# Mutational analysis of a minibinder against an RNase H type-1 domain-containing protein

The target is an RNase H type-1 domain-containing protein from Plakobranchidae.

Target sequence: MLVRERPIVTVKTDASGSAWGAVLNGVTTHGMWSDEERKEHINVLELKAALFGTQSLRREFLNCHIRIELDNTTAVACINNMGGTHPLSCNTITRELLLWCKARHIWLSACHIPGVDNSTADRHSRKH

Starting binder sequence: SRAEDEYWLKQAQNFYNMGKFFKKEEGVDDKELKATLKDLKKQIKALKKKFKNGEPVEDEAVAVINKLDAAFDDLDALAA

Here is the predicted structure of the unmutated complex.
């Protein structure tokens, strides 16, 4: 398939009401939401988790294909199809992520995974 | 490569769709911005034809994305 001409790097992300988590090849990271961020809709937080997780784990990625795996179908749709389907706040975050990737010649895609397959990222999104 | 051409052409279309949606939802009615988006739509259509004919389009598709990114800055300012 033509979209597989680059090495794929898979980042799993998750968001809770308090924090976000991400994992890449066993390397994990997380962060806490600010007081203002905690008030946002869970779909926005899932997209922010994808953004923050990718940026935090991505120090040396160039010319790769990043596939983000998460258990939120709205966030997946935003990343894969960007336009015309979701609240402006979701589109703004998606634009930032895609422009970040474009600047680094990174292909970006997203794929839904069941929450049971995302346990590592989920655990880190719940840390204090 | 053809995969690079296909990917970036798709992204140019996606960025265009996002810009059109933001303009509509924010109620922006600006003549210059409207003309810019119309021109970029024509460029994307021309690039799709070039791609179908086997011509390289990656660099031109990325340039369209850069112009759309600049148009988003204008949209943000006009919507304020």
């Amino acid at each position: 398939m033509l979209v597989r001409e680059r090495p794929i790097v898979t980042v799993k992300t998750d968001a809770s009401g308090s924090a976000w988590g991400a994992v890449l090849n066993g390397v994990t990271t997380h962060g806490m939401w600010s007081d203002e961020e905690r008030k946002e809709h869970i779909n926005v937080l899932e997209l922010k988790a994808a953004l923050f997780g990718t940026q935090s784990l991505r120090r040396e990625f160039l010319n790769c294909h990043i596939r983000i795996e998460l258990d939120n179908t709205t966030a997946v749709a935003c990343i894969n199809n960007m336009g015309g389907t979701h609240p402006l706040s979701c589109n703004t975050i998606t634009r930032e992520l895609l422009l970040w990737c474009k600047a680094r010649h990174i292909w970006l895609s997203a794929c839904h995974i069941p929450g049971v397959d995302n346990s590592t990222a989920d655990r880190h999104s719940r840390k204090h | 490569s053809r995969a690079e051409d296909e990917y970036w052409l798709k992204q140019a279309q996606n960025f265009y769709n996002m810009g059109k949606f933001f303009k509509k939802e924010e109620g922006v009615d600006d003549k210059e911005l409207k003309a810019t988006l119309k021109d970029l739509k024509k460029q994307i259509k021309a690039l799709k034809k070039k791609f179908k004919n086997g011509e390289p389009v990656e660099d031109e598709a990325v340039a369209v994305i850069n112009k759309l990114d600049a148009a988003f800055d204008d949209l943000d300012a006009l919507a304020a």

All structures and binding outcomes here are computational predictions, and none has been measured.

## 1. Q11Y+E25H+F72Y

Against the target, Q11Y+E25H+F72Y makes for a better predicted binder than the starting design. In binder helix 1, Q11 only grazes target M82 and L98, whereas Y11 packs against both, reaches target K102 and hydrogen-bonds to the L98 backbone. Binder H25 (helix 1) and Y72 (helix 3) keep their predecessors' contacts with target L88 and R95, respectively. An aromatic ring covering nonpolar side chains makes Y11 a plausible contributor, although no mutation is isolated. This variant becomes the parent sequence.

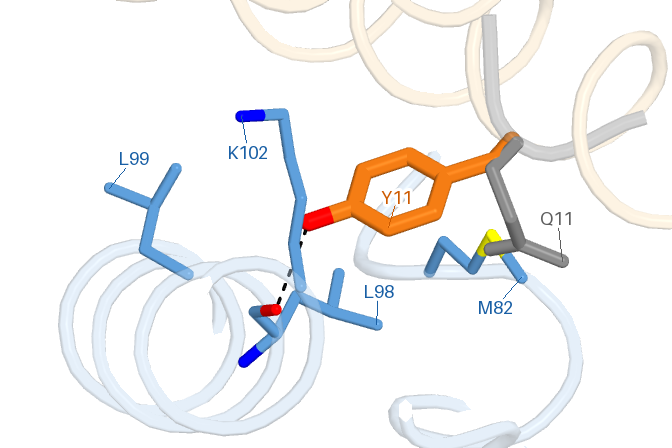
Q11Y, with the old side chain in gray, the new one in orange and target M82, L98, L99 and K102 in blue. Throughout, dashed lines are the polar contacts of just the one model drawn; a bond that most other predictions lack is treated as absent in the text.

## 2. N14W+N66Q

With N14W+N66Q included, the binder is expected to underperform the parent sequence by a wide margin. In the parent, binder N14 (helix 1) lies against target N81 and M82 and hydrogen-bonds to the N81 backbone, while binder N66 (helix 3) hydrogen-bonds to target K102. The variant cannot be placed reliably on the target. Tryptophan may be too bulky for the site, and the longer glutamine may misalign its amide. Neither mutation is kept.

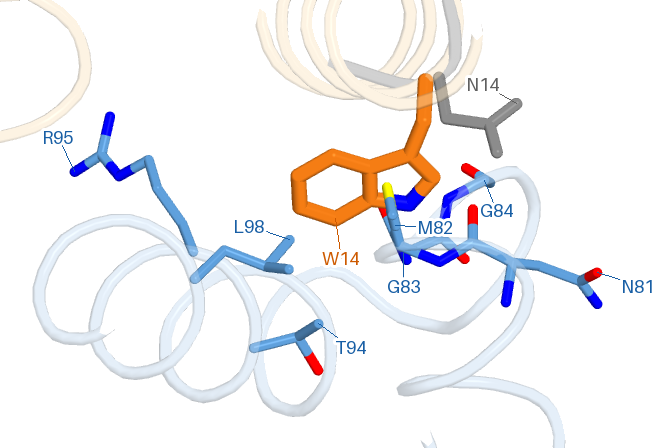
N14W laid onto the parent pose, near target N81, M82, R95 and L98.

## 3. E26V+I65L+N66D

If E26V+I65L+N66D is introduced, the parent sequence is predicted to be roughly matched as a binder. In binder helix 3, L65 rests against target K102 as isoleucine does, and D66 turns the hydrogen bond to that lysine into a salt bridge. Binder position 26 merely brushes target L88 with either side chain. Binder N14 loses its contacts with target N81, which may offset the new charge pair. The parent sequence is retained.

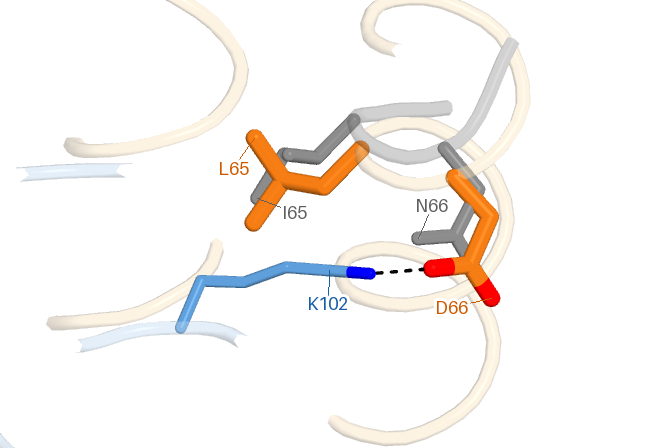
I65L+N66D beside target K102.

## 4. K10G+D69S

When K10G+D69S is modeled, the complex is strongly destabilized. In the parent, binder K10 (helix 1) has only marginal contact with target M82, and binder D69 (helix 3) packs against target L99. No dependable binding mode emerges for the variant. Glycine could weaken the main interface helix, and the smaller serine could fall short of the leucine. Both mutations are dropped.

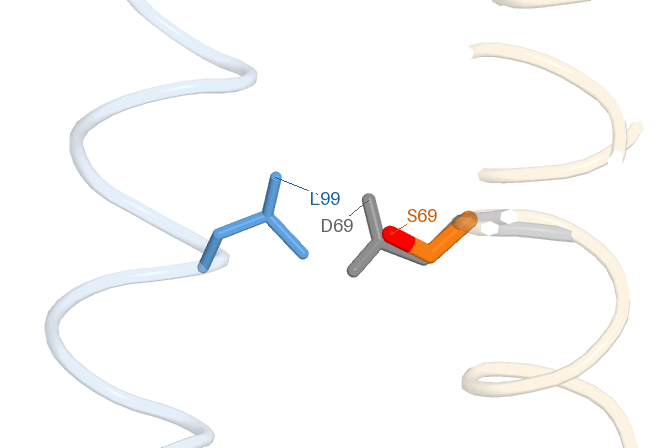
D69S laid onto the parent pose, beside target L99.

## 5. Y7L+N14S+F15L

The complex formed by the target and the binder bearing Y7L+N14S+F15L is predicted to be far looser than with the parent sequence. All three sites lie in binder helix 1. In the parent, Y7 packs against target M82 and W107 and hydrogen-bonds to the target L108 backbone, N14 engages target N81 and M82, and F15 covers target R95 and L99. Shrinking all three probably removes too much contact surface, although the variant's placement is uncertain. The parent sequence stands.

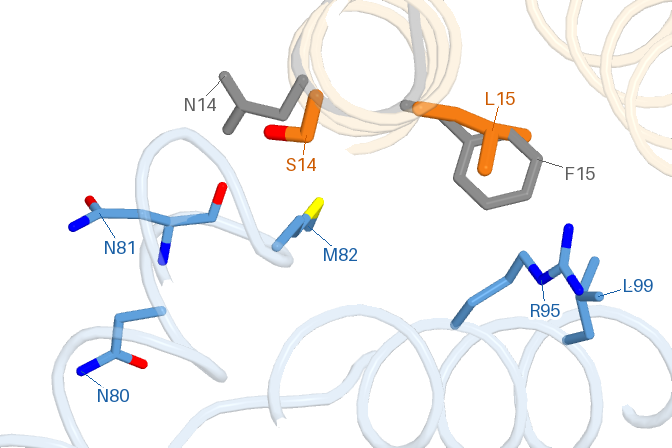
N14S+F15L laid onto the parent pose, with target N81, M82, R95 and L99.

## 6. F15Y+M18S+F21L

The F15Y+M18S+F21L variant's predicted affinity sinks far below that of the parent sequence. Along helix 1 of the parent, F15 meets target R95 and L99, M18 meets target N91 and R95, and F21 meets target L88. The variant has no trustworthy pose from which to read new contacts. A hydroxyl at 15, a small polar residue at 18 and the loss of a ring at 21 may together erode this nonpolar face. None is carried forward.

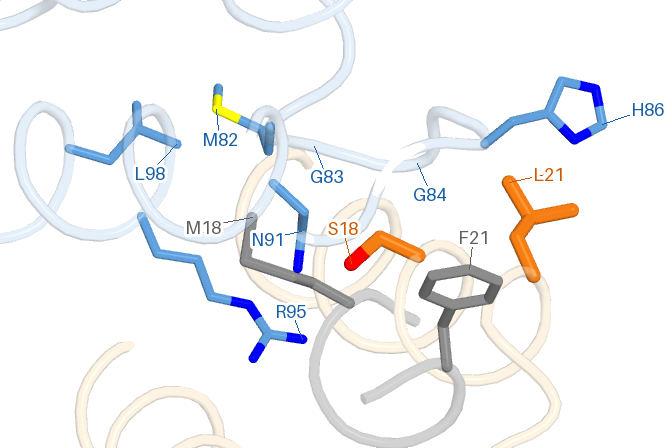
M18S+F21L near target M82, G84, H86, N91 and R95.

## 7. E4R+F15L+M18T

Against the target, E4R+F15L+M18T makes for a much worse predicted binder. In helix 1 of the parent, E4 packs against and hydrogen-bonds to target W107, while F15 and M18 both contact target R95. The variant's orientation is unresolved. Arginine reverses the charge at position 4, and leucine and threonine offer less surface to the aliphatic stem of target R95, so any of the three could contribute. The parent sequence is unchanged.

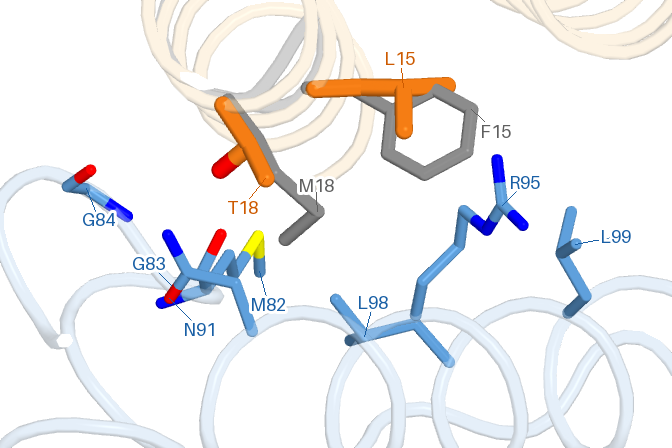
F15L+M18T laid onto the parent pose, with target M82, N91, R95, L98 and L99.

## 8. Y11E+Y72F+D76M

As long as Y11E+Y72F+D76M is included, the binder is expected to fall far short of the parent sequence. Y11E removes the helix 1 ring that contacts target M82, L98 and K102, and a carboxylate probably suits that largely nonpolar patch poorly. In binder helix 3, Y72F removes a hydroxyl from the ring lying against target R95, and D76M removes the charge that pairs with that arginine. No reliable complex is obtained, and the variant is set aside.

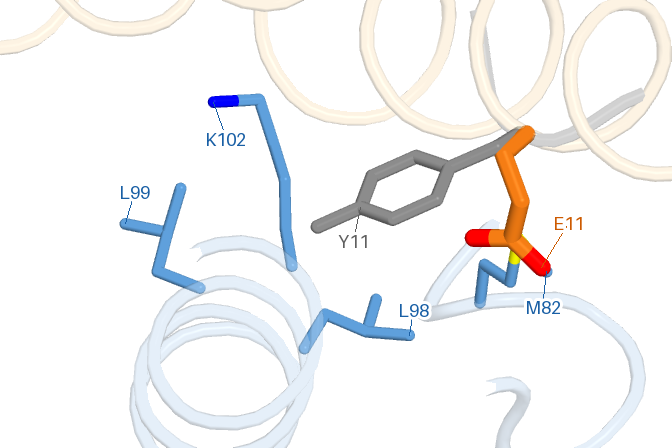
Y11E laid onto the parent pose, with target M82, L98, L99 and K102.

## 9. S1D+E4R+E58A

If S1D+E4R+E58A is introduced, the parent sequence is predicted to remain the better binder. Binder E4 (helix 1) and E58 (helix 3) hydrogen-bond to target W107 and H105, respectively, but neither replacement holds a steady contact, and the pose shifts. Binder position 1, in the terminal loop, has no persistent partner before or after. The two glutamates may therefore help to orient the binder, and the parent sequence is kept.

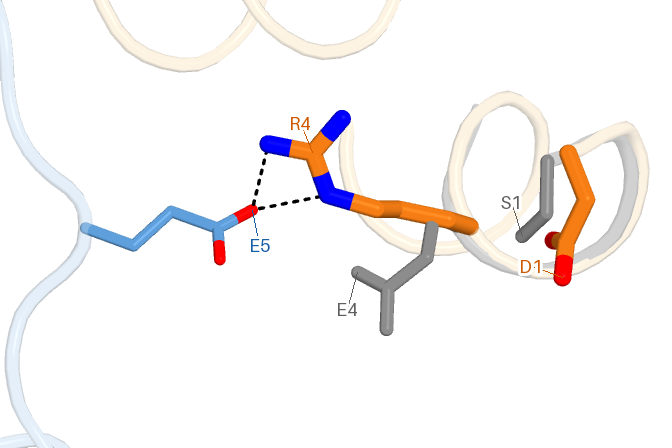
S1D+E4R near target E5, with the parent binder laid onto the variant's pose.

## 10. F21N+E58F+D76Y

When F21N+E58F+D76Y is modeled, the complex is greatly destabilized. In the parent, binder F21 packs against target L88, binder E58 hydrogen-bonds to target H105 and binder D76 forms a salt bridge with target R95. The variant offers an amide to the leucine and uncharged rings to the two polar partners. These mismatches are a reasonable explanation, although there is no credible pose to check them against. The mutations are discarded.

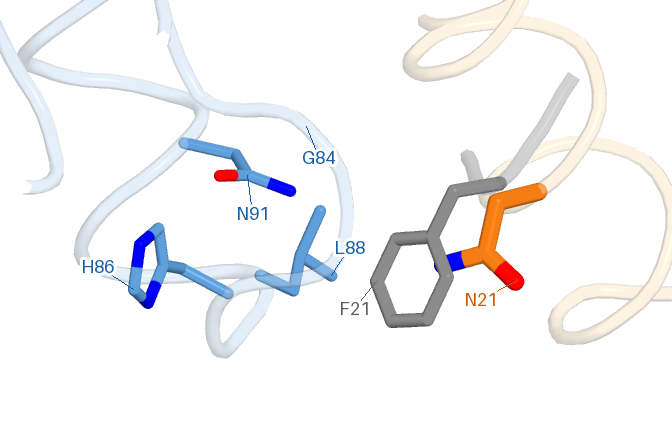
F21N with target G84, H86, L88 and N91.

## 11. N14R+N66L+D69E

The modeled complex with the binder bearing N14R+N66L+D69E is likely looser than with the parent sequence. Binder R14 keeps the hydrogen bond to the target N81 backbone but loses the asparagine's packing. Binder L66 trades a hydrogen bond to target K102 for contact with target L99, and binder E69 leaves that leucine for a salt bridge with target R95. The pose shifts, and binder Y7 and Y11 both lose their hydrogen bonds to the target backbone, which may outweigh the gains. The parent sequence is retained.

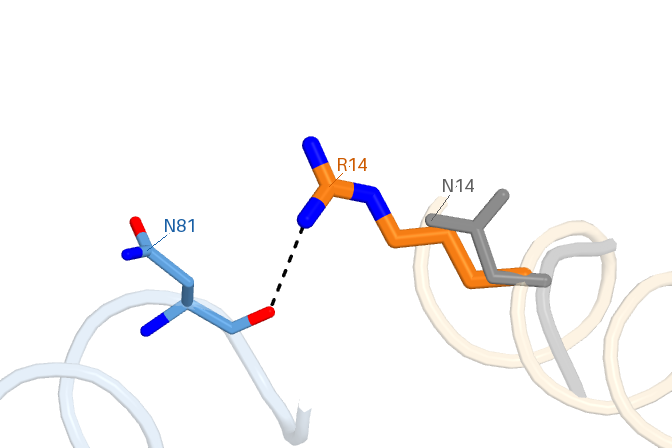
N14R beside target N81, with the parent binder laid onto the variant's pose.

## 12. E4D+Y7F

The E4D+Y7F variant's computed affinity drops far below that of the parent sequence. Both helix 1 mutations are conservative, yet the binder can no longer be positioned with confidence. Aspartate may be too short to reproduce the hydrogen bond from binder E4 to target W107, and phenylalanine lacks the hydroxyl with which binder Y7 can bond to the target L108 backbone. Their effects cannot be separated, and neither is adopted.

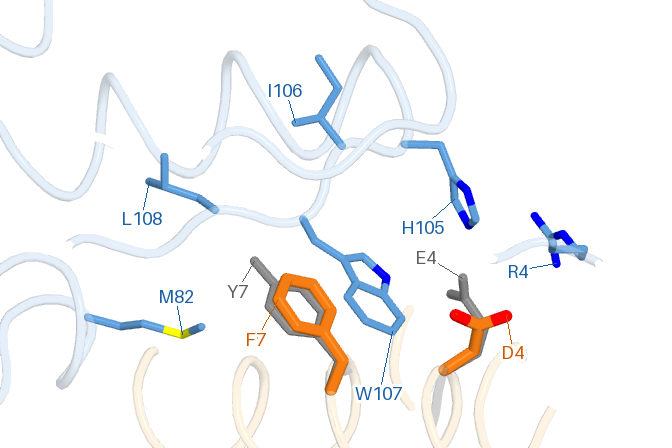
E4D+Y7F laid onto the parent pose, with target M82, H105, W107 and L108.

## 13. E4K+Y72K+D76K

Against the target, E4K+Y72K+D76K makes for a far weaker predicted binder. In the parent, binder E4 engages target W107, while binder Y72 and D76 hold target R95 through packing and a salt bridge, respectively. The variant finds no well-defined position. Three added lysines plausibly bring charge repulsion, particularly where two would face the arginine. The parent sequence stands.

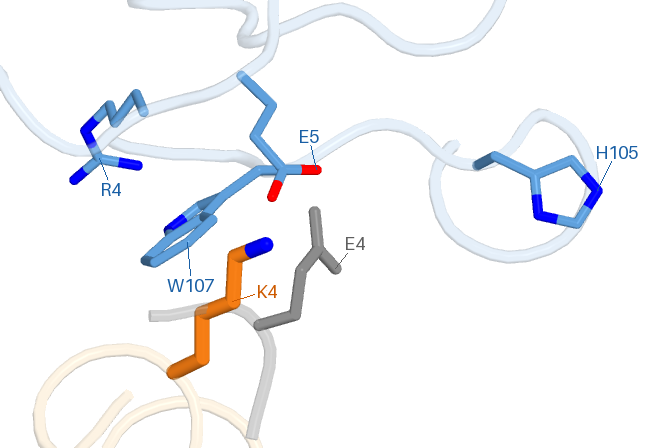
E4K with target R4, E5, H105 and W107.

## 14. G19P+K67E

With G19P+K67E included, the binder is expected to outbind the parent sequence by a large margin. Neither binder position 19 (helix 1) nor 67 (helix 3) touches the target consistently, before or after. Elsewhere, binder F15 and F21 gain packing against target L98 and G84, respectively, while binder N14 loses its hydrogen bond and binder D76 its salt bridge.

These contacts do not explain the size of the gain. Proline, although usually unfavorable within a helix, might adjust the shape of helix 1, and a more negative binder might suit the target's basic residues. This variant becomes the parent sequence.

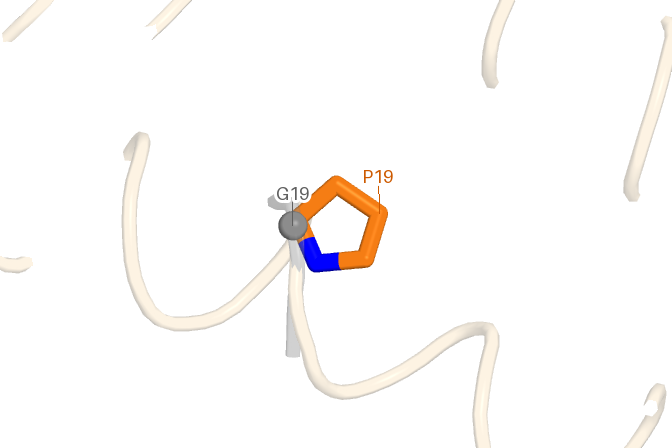
G19P, with no target residue close enough to be drawn.

## 15. I65L+N66D+D74E

If I65L+N66D+D74E is introduced, the parent sequence is predicted to be outperformed. In binder helix 3, L65 preserves the packing against target K102, D66 replaces a hydrogen bond to it with a salt bridge, and position 74 has no steady target partner in either form. Binder W8 also gains contact with target W107. Charge pairing may help, but I65L+N66D brings no clear benefit in variant 3, so the accompanying mutations or the different parent probably matter. All three mutations enter the parent sequence.

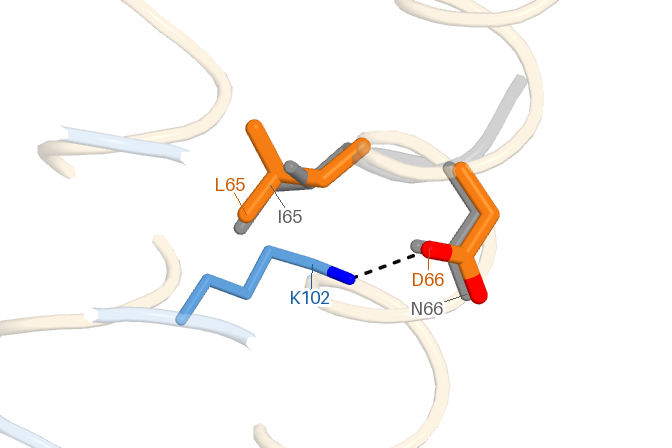
I65L+N66D next to target K102.

## 16. E6Y+Y7F

When E6Y+Y7F is modeled, the complex is severely destabilized. In binder helix 1, Y6 gains a contact with target L2 that the glutamate lacks. Binder F7 stays against target W107 but loses both target M82 and the hydrogen bond to the target L108 backbone, and binder E4 and W8 detach from target W107. Together with variant 12, this suggests that the Y7 hydroxyl anchors this end of the helix, although Y7F is not tested alone. The variant is not kept.

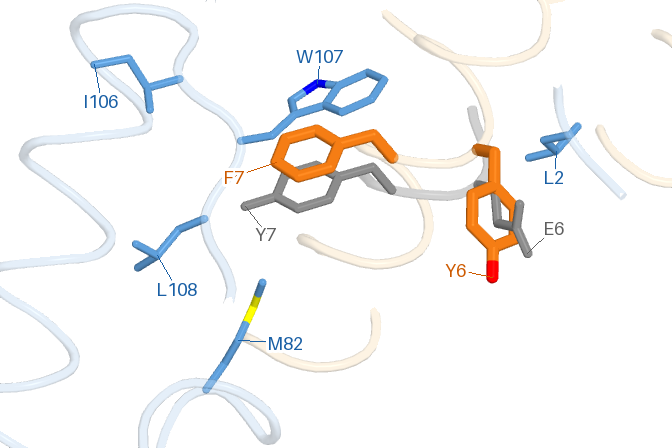
E6Y+Y7F with target L2, M82, W107 and L108.

## 17. F22I+D66N+Y72F

The complex with the binder bearing F22I+D66N+Y72F is predicted to be much looser than with the parent sequence. Binder I22 (helix 1) still meets target L88 and binder F72 still meets target R95, while binder N66 returns from a salt bridge to a hydrogen bond with target K102. Binder N17 and H25 lose contact with target G84 and L88, respectively. The branched isoleucine may seat this stretch of helix less well, but the lost charge and hydroxyl could also contribute. The parent sequence is retained.

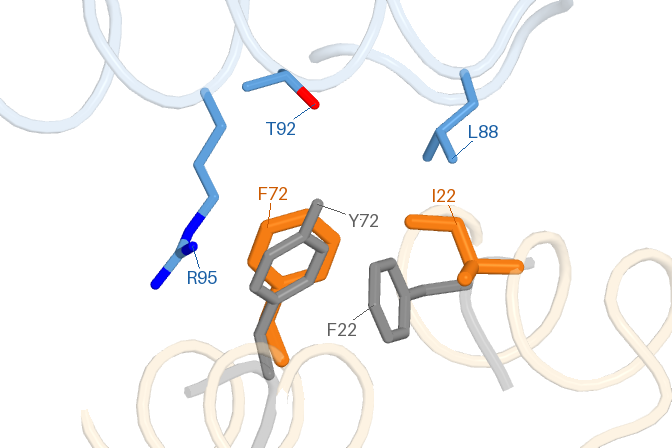
F22I+Y72F with target L88, T92 and R95.

## 18. M18F+D69T

The M18F+D69T variant's predicted affinity falls far below that of the parent sequence. Binder M18 nestles among target G83, N91, T94 and R95, whereas F18 makes no lasting contact, suggesting that a rigid ring cannot follow the flexible methionine into this site. Binder D69, which in this parent forms a salt bridge with target R95 and packs against target L99, becomes a threonine that only skims both. Binder W8, N17 and F21 also lose contacts. Neither mutation is carried forward.

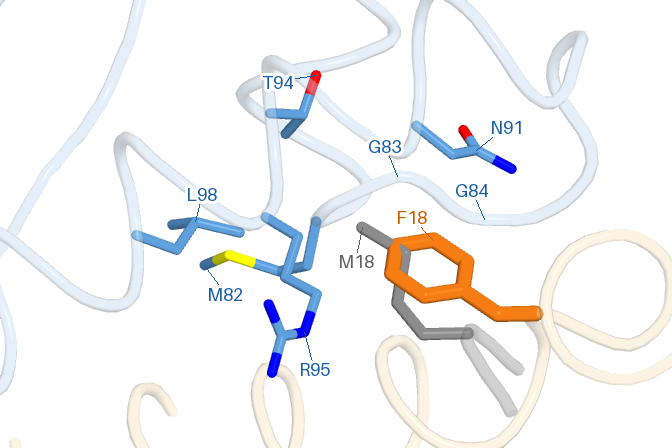
M18F with target G83, N91, T94 and R95.

## Final design and interface preferences

The best design is variant 15, which carries Q11Y+G19P+E25H+I65L+N66D+K67E+F72Y+D74E. It is predicted to bind far better than the starting design, and its interface is modeled with confidence.

Final binder sequence: SRAEDEYWLKYAQNFYNMPKFFKKHEGVDDKELKATLKDLKKQIKALKKKFKNGEPVEDEAVAVLDELDAAYDELDALAA

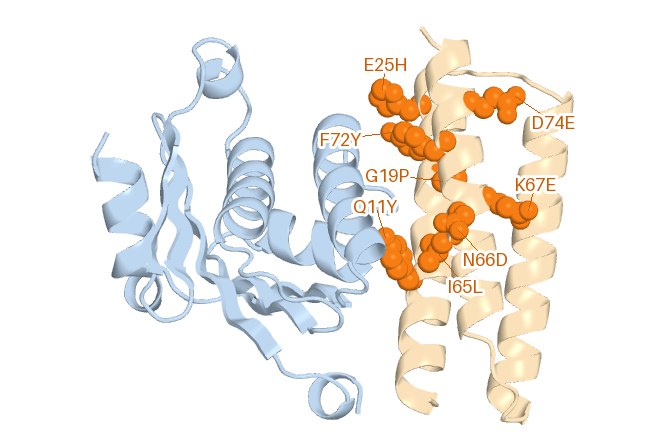
The final complex, with the target in pale blue, the binder in pale orange and side chains that differ from the start as orange spheres.

On binder helix 1, the predictions favor a largely aromatic face secured by hydrogen bonds. Tyrosines at 7 and 11 both pack against target M82 and bond to the backbone of target L108 and L98, respectively, while glutamate at 4 engages target R6 and W107. Further along, the favored residues are a compact asparagine at 14, phenylalanine at 15 against target R95 and L98, a flexible methionine at 18, and rings at 21, 22 and 25 over target T85 and L88.

On binder helix 3, the predictions favor acidic side chains facing the target's basic ones, with packing alongside. Binder D66 and L65 meet target K102, and binder D69, D73 and Y72 surround target R95. The binder pair P19 and E67 is also favored, despite having no steady target contact.

Because every variant combines mutations, preferences at single positions remain inferences. With that limit, the predictions favor keeping the hydroxyl of binder Y7 and avoiding positive charge at binder positions 4, 72 and 76, bulky residues at 14, smaller side chains at 11, 15, 21 and 22, and either short polar or aromatic residues at 18.